# Minibinder variants against a bacterial gamma-glutamylcyclotransferase family protein

The target was a bacterial protein of the gamma-glutamylcyclotransferase family. Its site combined a short, leucine-bearing helical stretch with neighbouring loops and a strand, where nonpolar side chains lay among charged ones. All structures and outcomes described here are computed predictions, not verified by measurement.

Target sequence: MPLSLQSDQPHSHYVFVFGTLKEGFPNFERNQGVRMPGVFKTVEPYPLLLVGERYSPWLVLAAGEGHPVIGQVFCVDDVALAEMDALERITQSDGYRRLEIEVANLDSGLKQTVWVYGKPTASLLTADVRVELEGDYLLEHAALYCHRPHS

Starting binder sequence: SNFGFTASEAVRIARVVVRIRKAKDAGRALDLGDLSDDDRKLMYLYLYRMREAGLEPLFARSDIIFP

Folding the sequences together gives this model.
């Protein structure tokens, strides 16, 4: 808490993205954040899966399972964060959940707490899980996303 | 609902589902006898609990072989 009291000024939030919202990936144009330098990994491992006919990347909220997940960190204001919440449908039963996790910069090793959008583990029991990745969503995986019709 | 499975159990189930799908894509059924005893028991429990909840499992009966 220590500082930011009470201002009507917008607040900065940091969001870790690991999938299609990454710079260079299919949904980047929907990401309203400013990219922080470098590449990051989650401190805890998480399963990273490709799900459904679009091979959508899911980070599953089962800390300690899977692999450290590679991604990017973006700085967003309150408006951009609310837009991401809507995009990720966090109020819906079939949507993502936003929570804080710790990530580390791959070059410096410095850690920070950031937001991430992930899927609860119960979602796995009814999900068309197609692939388990080793923590890194690559352009070859994004090609599967781009080449599928909407369903 | 997690249907009574832990997070670790849900991940293990998902991994078997991926194996079943890979076998199906290669024109084969996955023999559940090839799983560890613990994973096989978990898959039987998964099938039981999905049926009790009125839900279809993520694979067809023809996609697997019961040992």
């Amino acid at each position: 808490m220590p500082l930011s009291l009470q201002s009507d000024q917008p607040h900065s939030h940091y969001v870790f993205v690991f999938g299609t919202l990454k710079e260079g990936f299919p949904n980047f144009e929907r990401n309203q954040g400013v990219r922080m330098p470098g590449v990051f990994k989650t401190v805890e491992p998480y399963p990273l899966l490709l799900v459904g006919e679009r091979y959508s990347p899911w980070l599953v909220l089962a800390a300690g399972e899977g692999h450290p997940v590679i991604g990017q960190v973006f700085c967003v204001d309150d408006v951009a964060l609310a837009e991401m919440d809507a995009l990720e449908r966090i109020t819906q039963s079939d949507g993502y959940r936003r929570l804080e996790i710790e990530v580390a910069n791959l070059d410096s090793g410095l850690k920070q707490t950031v937001w991430v959008y992930g899927k609860p583990t119960a979602s796995l029991l009814t999900a068309d899980v197609r692939v388990e990745l080793e923590g890194d969503y690559l352009l070859e995986h994004a090609a599967l996303y781009c080449h599928r019709p909407h369903s | 609902s997690n249907f009574g499975f832990t997070a670790s159990e849900a991940v293990r189930i998902a991994r078997v589902v991926v194996r079943i799908r890979k076998a199906k894509d290669a024109g084969r059924a996955l023999d559940l006898g090839d799983l560890s005893d613990d994973d096989r028991k978990l898959m039987y429990l998964y099938l039981y609990r999905m049926r009790e909840a009125g839900l279809e499992p993520l694979f067809a009966r023809s996609d697997i072989i019961f040992p």

The 67-residue binder laid its first helix against target Thr121, Leu124 and the stretch from Asp128 to Glu132, also reaching Pro47 and Glu65. Its N-terminal loop, its second helix and a later loop met around target Leu125.

## Trial 1: Arg21Asn

Under Arg21Asn, the predicted affinity of the binder moved sharply upward. Arg21, in the binder's first helix, had formed a salt bridge with target Asp128, but had also lain against the positively charged target Arg130. Asn21 hydrogen-bonded to Asp128 and to the backbone of target Val129, while binder Tyr46 gained packing against target Leu125. The short, neutral amide probably relieved charge repulsion while still satisfying nearby polar groups. The mutation was carried forward.

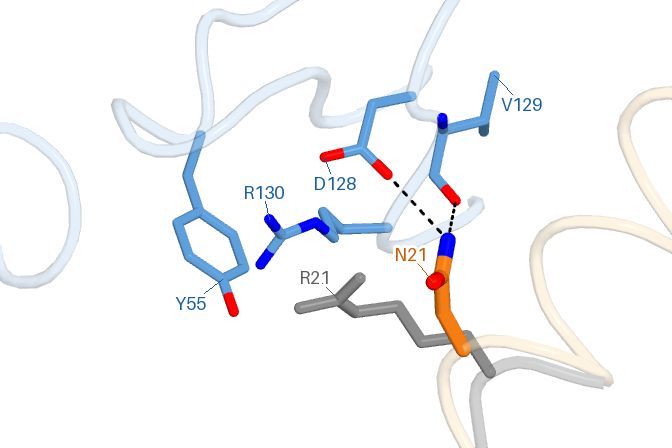
Arg21Asn, with the old side chain in gray, the new one in orange, and target Tyr55, Asp128, Val129 and Arg130 in blue. The close-ups each come from a single predicted structure, whose polar contacts are dashed; the text counts only contacts that most of the models share.

## Trial 2: Phe5Gln

Phe5Gln was evaluated next, and the result was modelled as a far looser binder than the best design so far. Phe5, in the binder's N-terminal loop, had rested on target Leu125. Glutamine found no lasting contact, and binder Phe3 lost its hold on Leu125 too. A polar side chain seems to have been a poor partner for this leucine and may have unsettled the loop. Phe5 was retained.

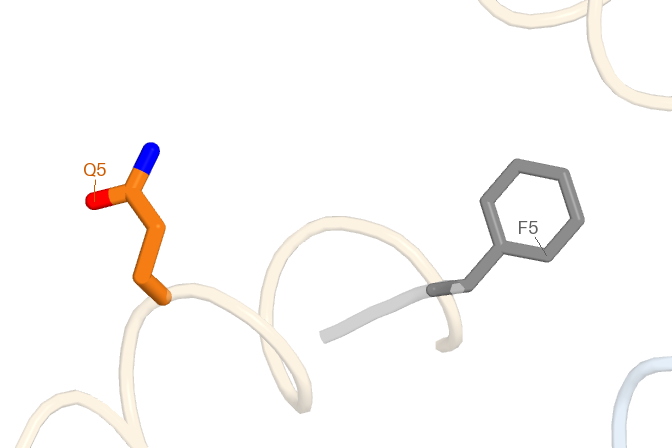
Phe5Gln, with the old binder laid onto the new pose and no target residue near enough to draw.

## Trial 3: Ala10Leu

The Ala10Leu variant showed essentially no change in computed affinity. Ala10, in the binder's first helix, had touched target Thr121 and Leu124, and leucine reached Leu125 as well. Binder Asn2 gained hydrogen bonds to target Thr121 and the Ala122 backbone. However, binder Ala7 left Thr121, and binder Arg15 lost a salt bridge to target Glu65. These shifts may have cancelled out or mattered little, and the mutation was not kept.

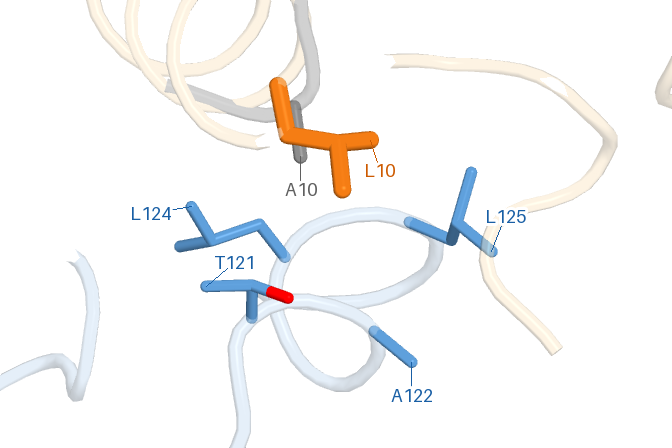
Ala10Leu beside target Thr121, Ala122, Leu124 and Leu125.

## Trial 4: Ala10Ile

The model suggested that Ala10Ile had little effect on recognition of the target. Like leucine, isoleucine added contact with target Leu125, while binder Ala7 and Arg15 lost their respective contacts with target Thr121 and Glu65. Extra nonpolar bulk apparently brought no net benefit, wherever the side chain branched. Ala10 stayed.

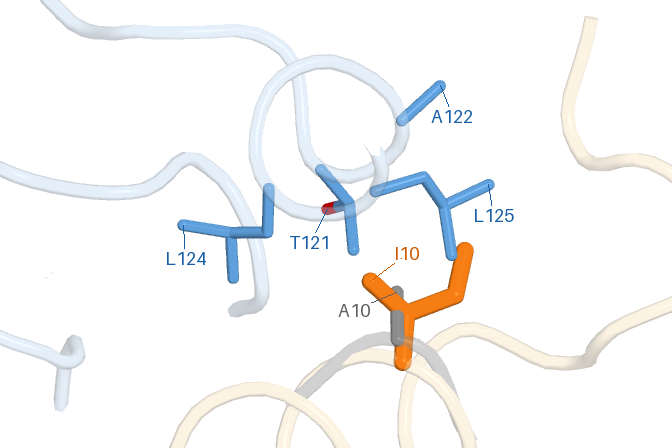
Ala10Ile beside target Thr121, Ala122, Leu124 and Leu125.

## Trial 5: Ala14Phe

Checked in silico, Ala14Phe looked like a major downgrade. Ala14, in the binder's first helix, had sat against target Leu124. Phenylalanine also reached target Leu49 and Val129, and other contacts formed around target Leu125 and Thr126. Yet binder Ala10, Val11 and Arg15 lost their packing on target Leu124, Pro47 and Glu132, respectively. The ring probably wedged the helix out of its seat, and the mutation was dropped.

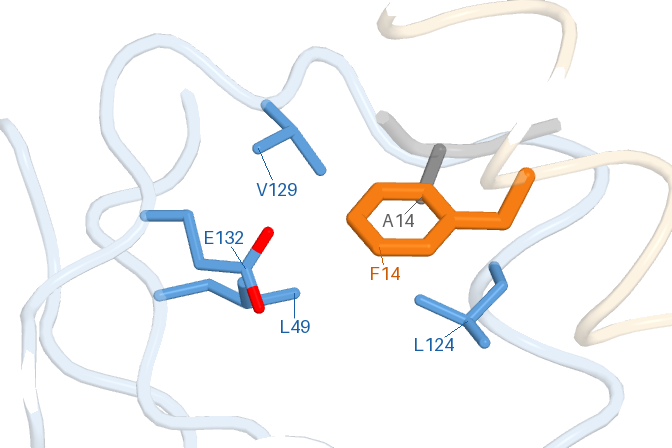
Ala14Phe among target Leu49, Leu124, Val129 and Glu132.

## Trial 6: Ser8Arg

For Ser8Arg, predicted affinity was about unaltered. In the best design so far, Ser8 of the first helix only grazed target Glu65, and arginine did the same. Opposite charges can attract, but no salt bridge formed, perhaps because the flexible arginine was just as well accommodated by water. Ser8 was retained.

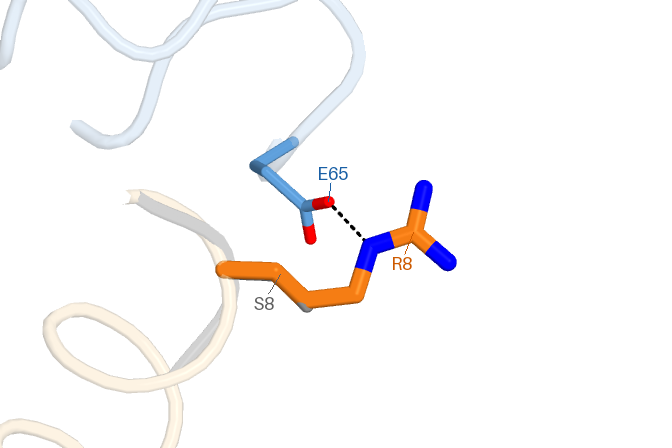
Ser8Arg near target Glu65.

## Trial 7: Ala14Gly

Under Ala14Gly, computed affinity moved downward. Removing the methyl group cost the packing on target Leu124 and left only a glancing contact with target Val129, although binder Val17 gained packing on that valine. Glycine also tends to destabilize helices. Together with Ala14Phe, this suggested a space suited to a small side chain, and Ala14 stayed.

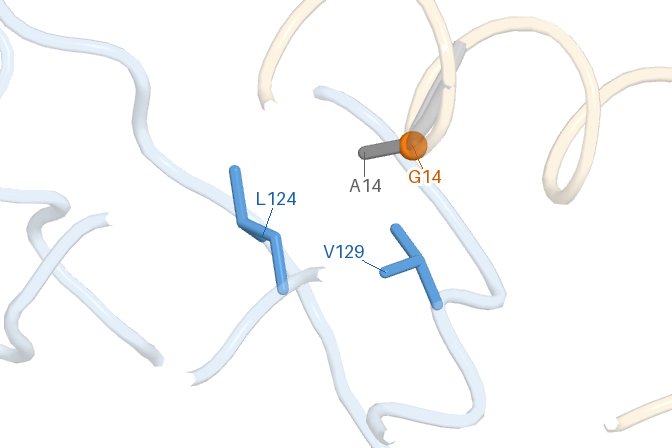
Ala14Gly near target Leu124 and Val129.

## Trial 8: Arg15Met

Arg15Met gave a binder predicted to be looser than the best design so far. Arg15, in the binder's first helix, had formed salt bridges with target Glu65 and Glu132. Methionine packed against target Leu49 and Glu132 but could pair with neither charge. Binder Asn21 also lost its hydrogen bond to target Asp128, and binder Ala10 slid from target Leu124 to Leu125. The positive charge probably helped position the helix, and Arg15 was kept.

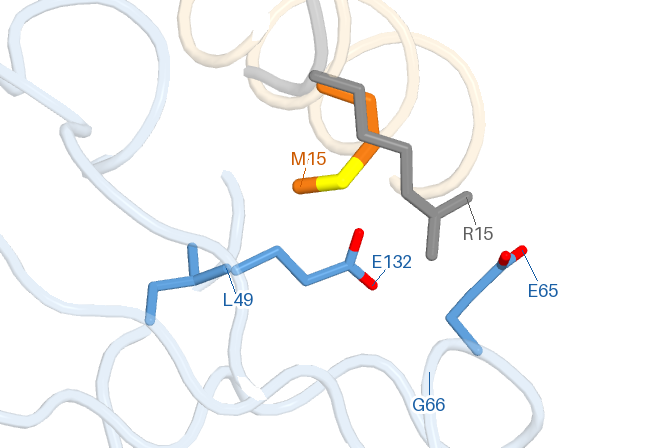
Arg15Met with target Leu49, Glu65, Gly66 and Glu132.

## Trial 9: Arg15Ile

The Arg15Ile variant showed a large loss in modelled affinity. Isoleucine touched only target Glu132, both salt bridges disappeared, and binder Ala10 and Asn21 changed as they had with methionine. Being shorter and branched near the backbone, isoleucine did not reach target Leu49, which may explain the heavier penalty. Arg15 again stayed.

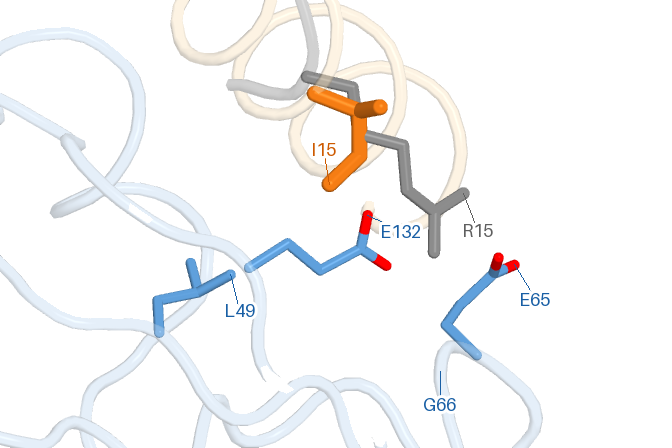
Arg15Ile with target Leu49, Glu65, Gly66 and Glu132.

## Trial 10: Phe3Trp

The model suggested that Phe3Trp left recognition of the target much as it was. Phe3, in the binder's N-terminal loop, had leaned on target Leu125. Tryptophan covered both Leu125 and Thr126, and binder Val17 gained contact with target Val129. Phenylalanine may already have supplied the useful nonpolar cover, and the larger ring was not adopted.

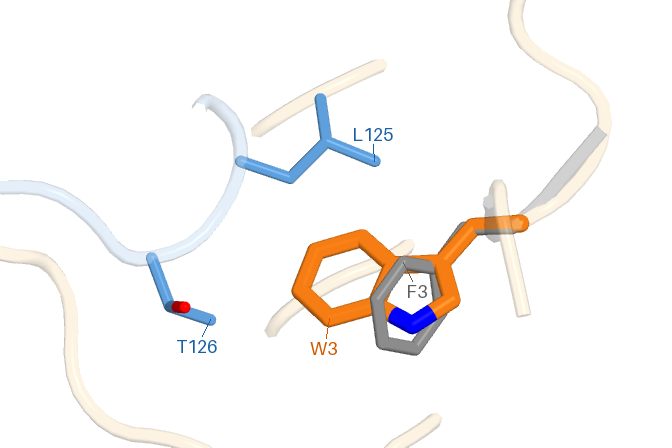
Phe3Trp against target Leu125 and Thr126.

## Trial 11: Val18Met

In silico, Val18Met looked like a severe downgrade. Val18, in the binder's first helix, had fitted against target Val129, Arg130 and Val131. Methionine extended to target Glu132, but binder Arg15 lost its packing there, and binder Asn21 lost its hydrogen bonds to target Asp128 and Val129. The longer side chain probably displaced these neighbours, at a cost that new contacts from binder Ile13 and Leu58 to target Leu125 did not repay. Val18 was retained.

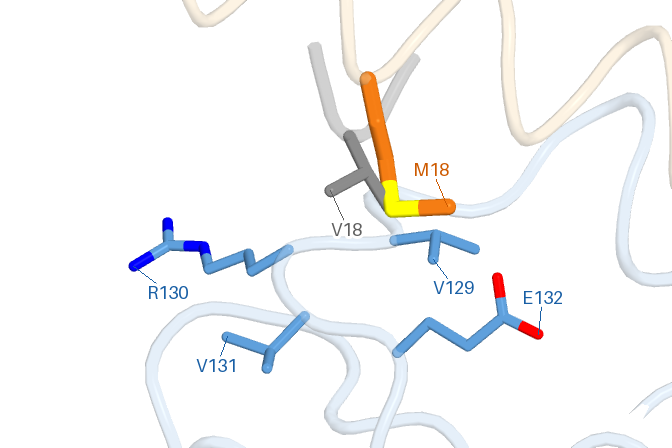
Val18Met along target Val129, Arg130, Val131 and Glu132.

## Trial 12: Leu58Ser

For Leu58Ser, predicted affinity was improved. Leu58, in a loop after the binder's second helix, had rested on target Thr126 and Ala127. Serine instead hydrogen-bonded to the Ala127 backbone and touched target Asp128. Binder Asn2, Val17 and Met50 gained packing on target Ala122, Val129 and Leu125, respectively, while binder Ala10 left target Thr121 and binder Arg15 lost its salt bridge to target Glu65.

A small hydroxyl side chain probably suited the exposed backbone of this target loop and may have let the binder settle closer. The mutation joined Arg21Asn in the best design so far.

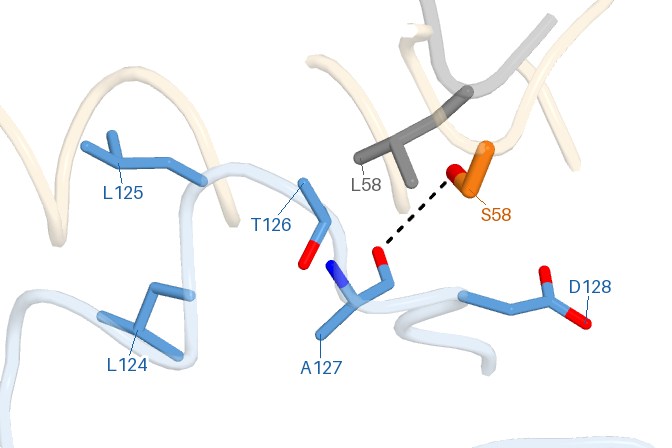
Leu58Ser beside target Leu124, Leu125, Thr126, Ala127 and Asp128.

## Trial 13: Ala10Gly

Under Ala10Gly, expected affinity hardly moved. Binder Ala10 had lain against target Leu124, which glycine only brushed. The same substitution had been costly at binder position 14, so the methyl group at position 10 seemed the less important of the two. The mutation was not carried forward.

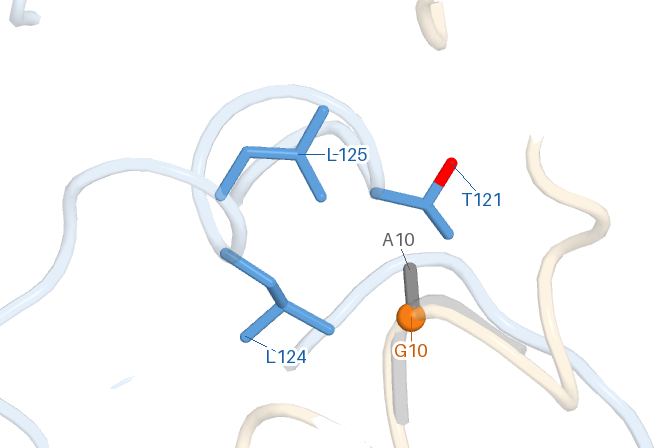
Ala10Gly near target Thr121, Leu124 and Leu125.

## Trial 14: Phe3Met

Phe3Met produced a binder modelled as about as tight as the best design so far. Methionine preserved the packing that binder Phe3 had made on target Leu125. Taken with the tryptophan result, this suggested that a sizeable nonpolar side chain was enough, aromatic or not. Phe3 stayed.

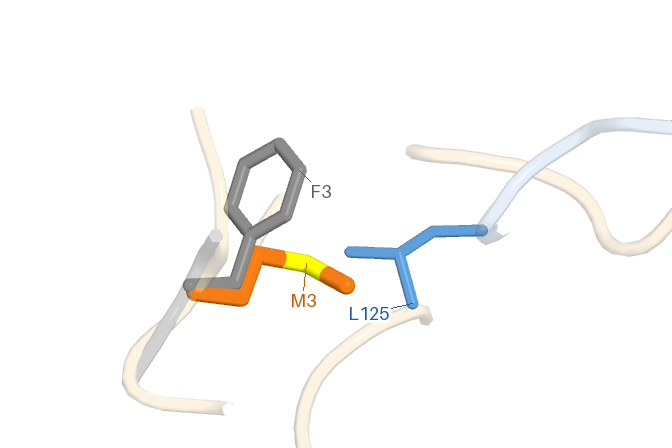
Phe3Met against target Leu125.

## Trial 15: Ala10Tyr

The Ala10Tyr variant showed no appreciable change in computed affinity. Where alanine had touched only target Leu124, tyrosine also reached Thr121, Ala122 and Leu125. Meanwhile, binder Asn2 and Phe5 lost their packing on Ala122 and Leu125, respectively. The ring appeared to take over surface that the binder's loop had already covered, and it was not kept.

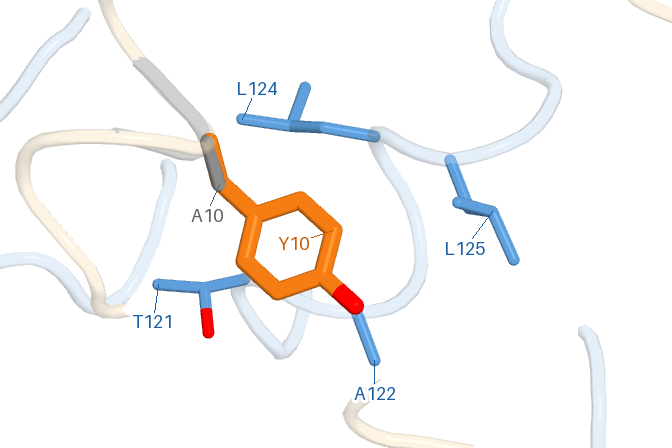
Ala10Tyr beside target Thr121, Ala122, Leu124 and Leu125.

## Trial 16: Ala7Leu

The model suggested that Ala7Leu made little difference to recognition of the target. Ala7, early in the binder's first helix, had only skimmed target Ala62 and Thr121, whereas leucine packed against both. The contacts did not explain why this brought no benefit. Ala7 was retained.

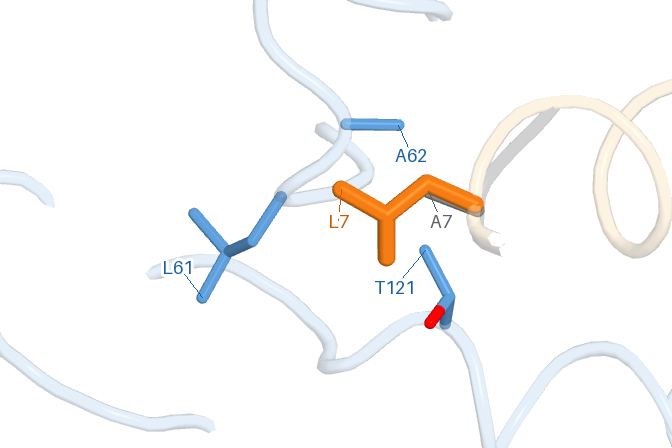
Ala7Leu near target Leu61, Ala62 and Thr121.

## The final design

The best design overall carried Arg21Asn and Leu58Ser. It was predicted to bind far better than the starting design, and its interface was modelled with confidence.

Final binder sequence: SNFGFTASEAVRIARVVVRINKAKDAGRALDLGDLSDDDRKLMYLYLYRMREAGLEPSFARSDIIFP

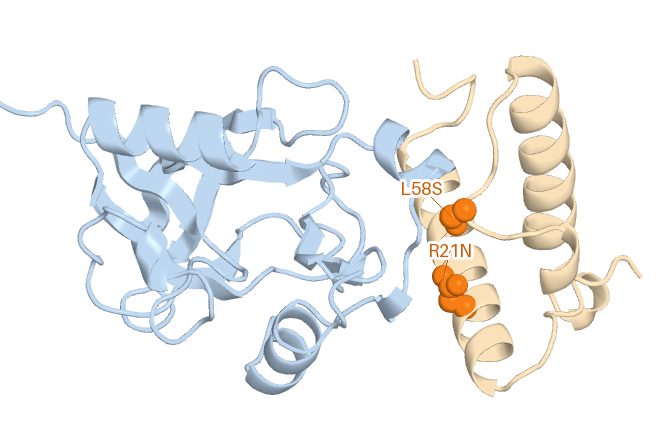
The final complex, with the target in pale blue, the binder in pale orange, and the side chains from Arg21Asn and Leu58Ser as orange spheres.

## What this target wants from a binder

The predictions favored small, neutral hydrogen-bonding side chains facing the target loop from Ala127 to Val129: asparagine at binder position 21 and serine at 58. Along the binder's first helix, they favored alanine at 14 against target Leu124, a positive charge at 15 near target Glu132, and a compact valine at 18 against target Val129 to Val131. The salt bridge to target Glu65 appeared dispensable. Target Leu125 was best served by nonpolar cover, with phenylalanine at binder position 5 and phenylalanine, tryptophan or methionine at 3. Binder Tyr46 and Met50 also touched that leucine but were not varied, and binder positions 7, 8 and 10 tolerated the mutations tried without benefiting.

On the binder, the predictions disfavored arginine at 21 beside target Arg130, polar glutamine at 5, nonpolar replacements at 15, and glycine at 14. They also disfavored extra bulk at 14 or 18, where a larger side chain touched more of the target at the expense of its neighbours' contacts.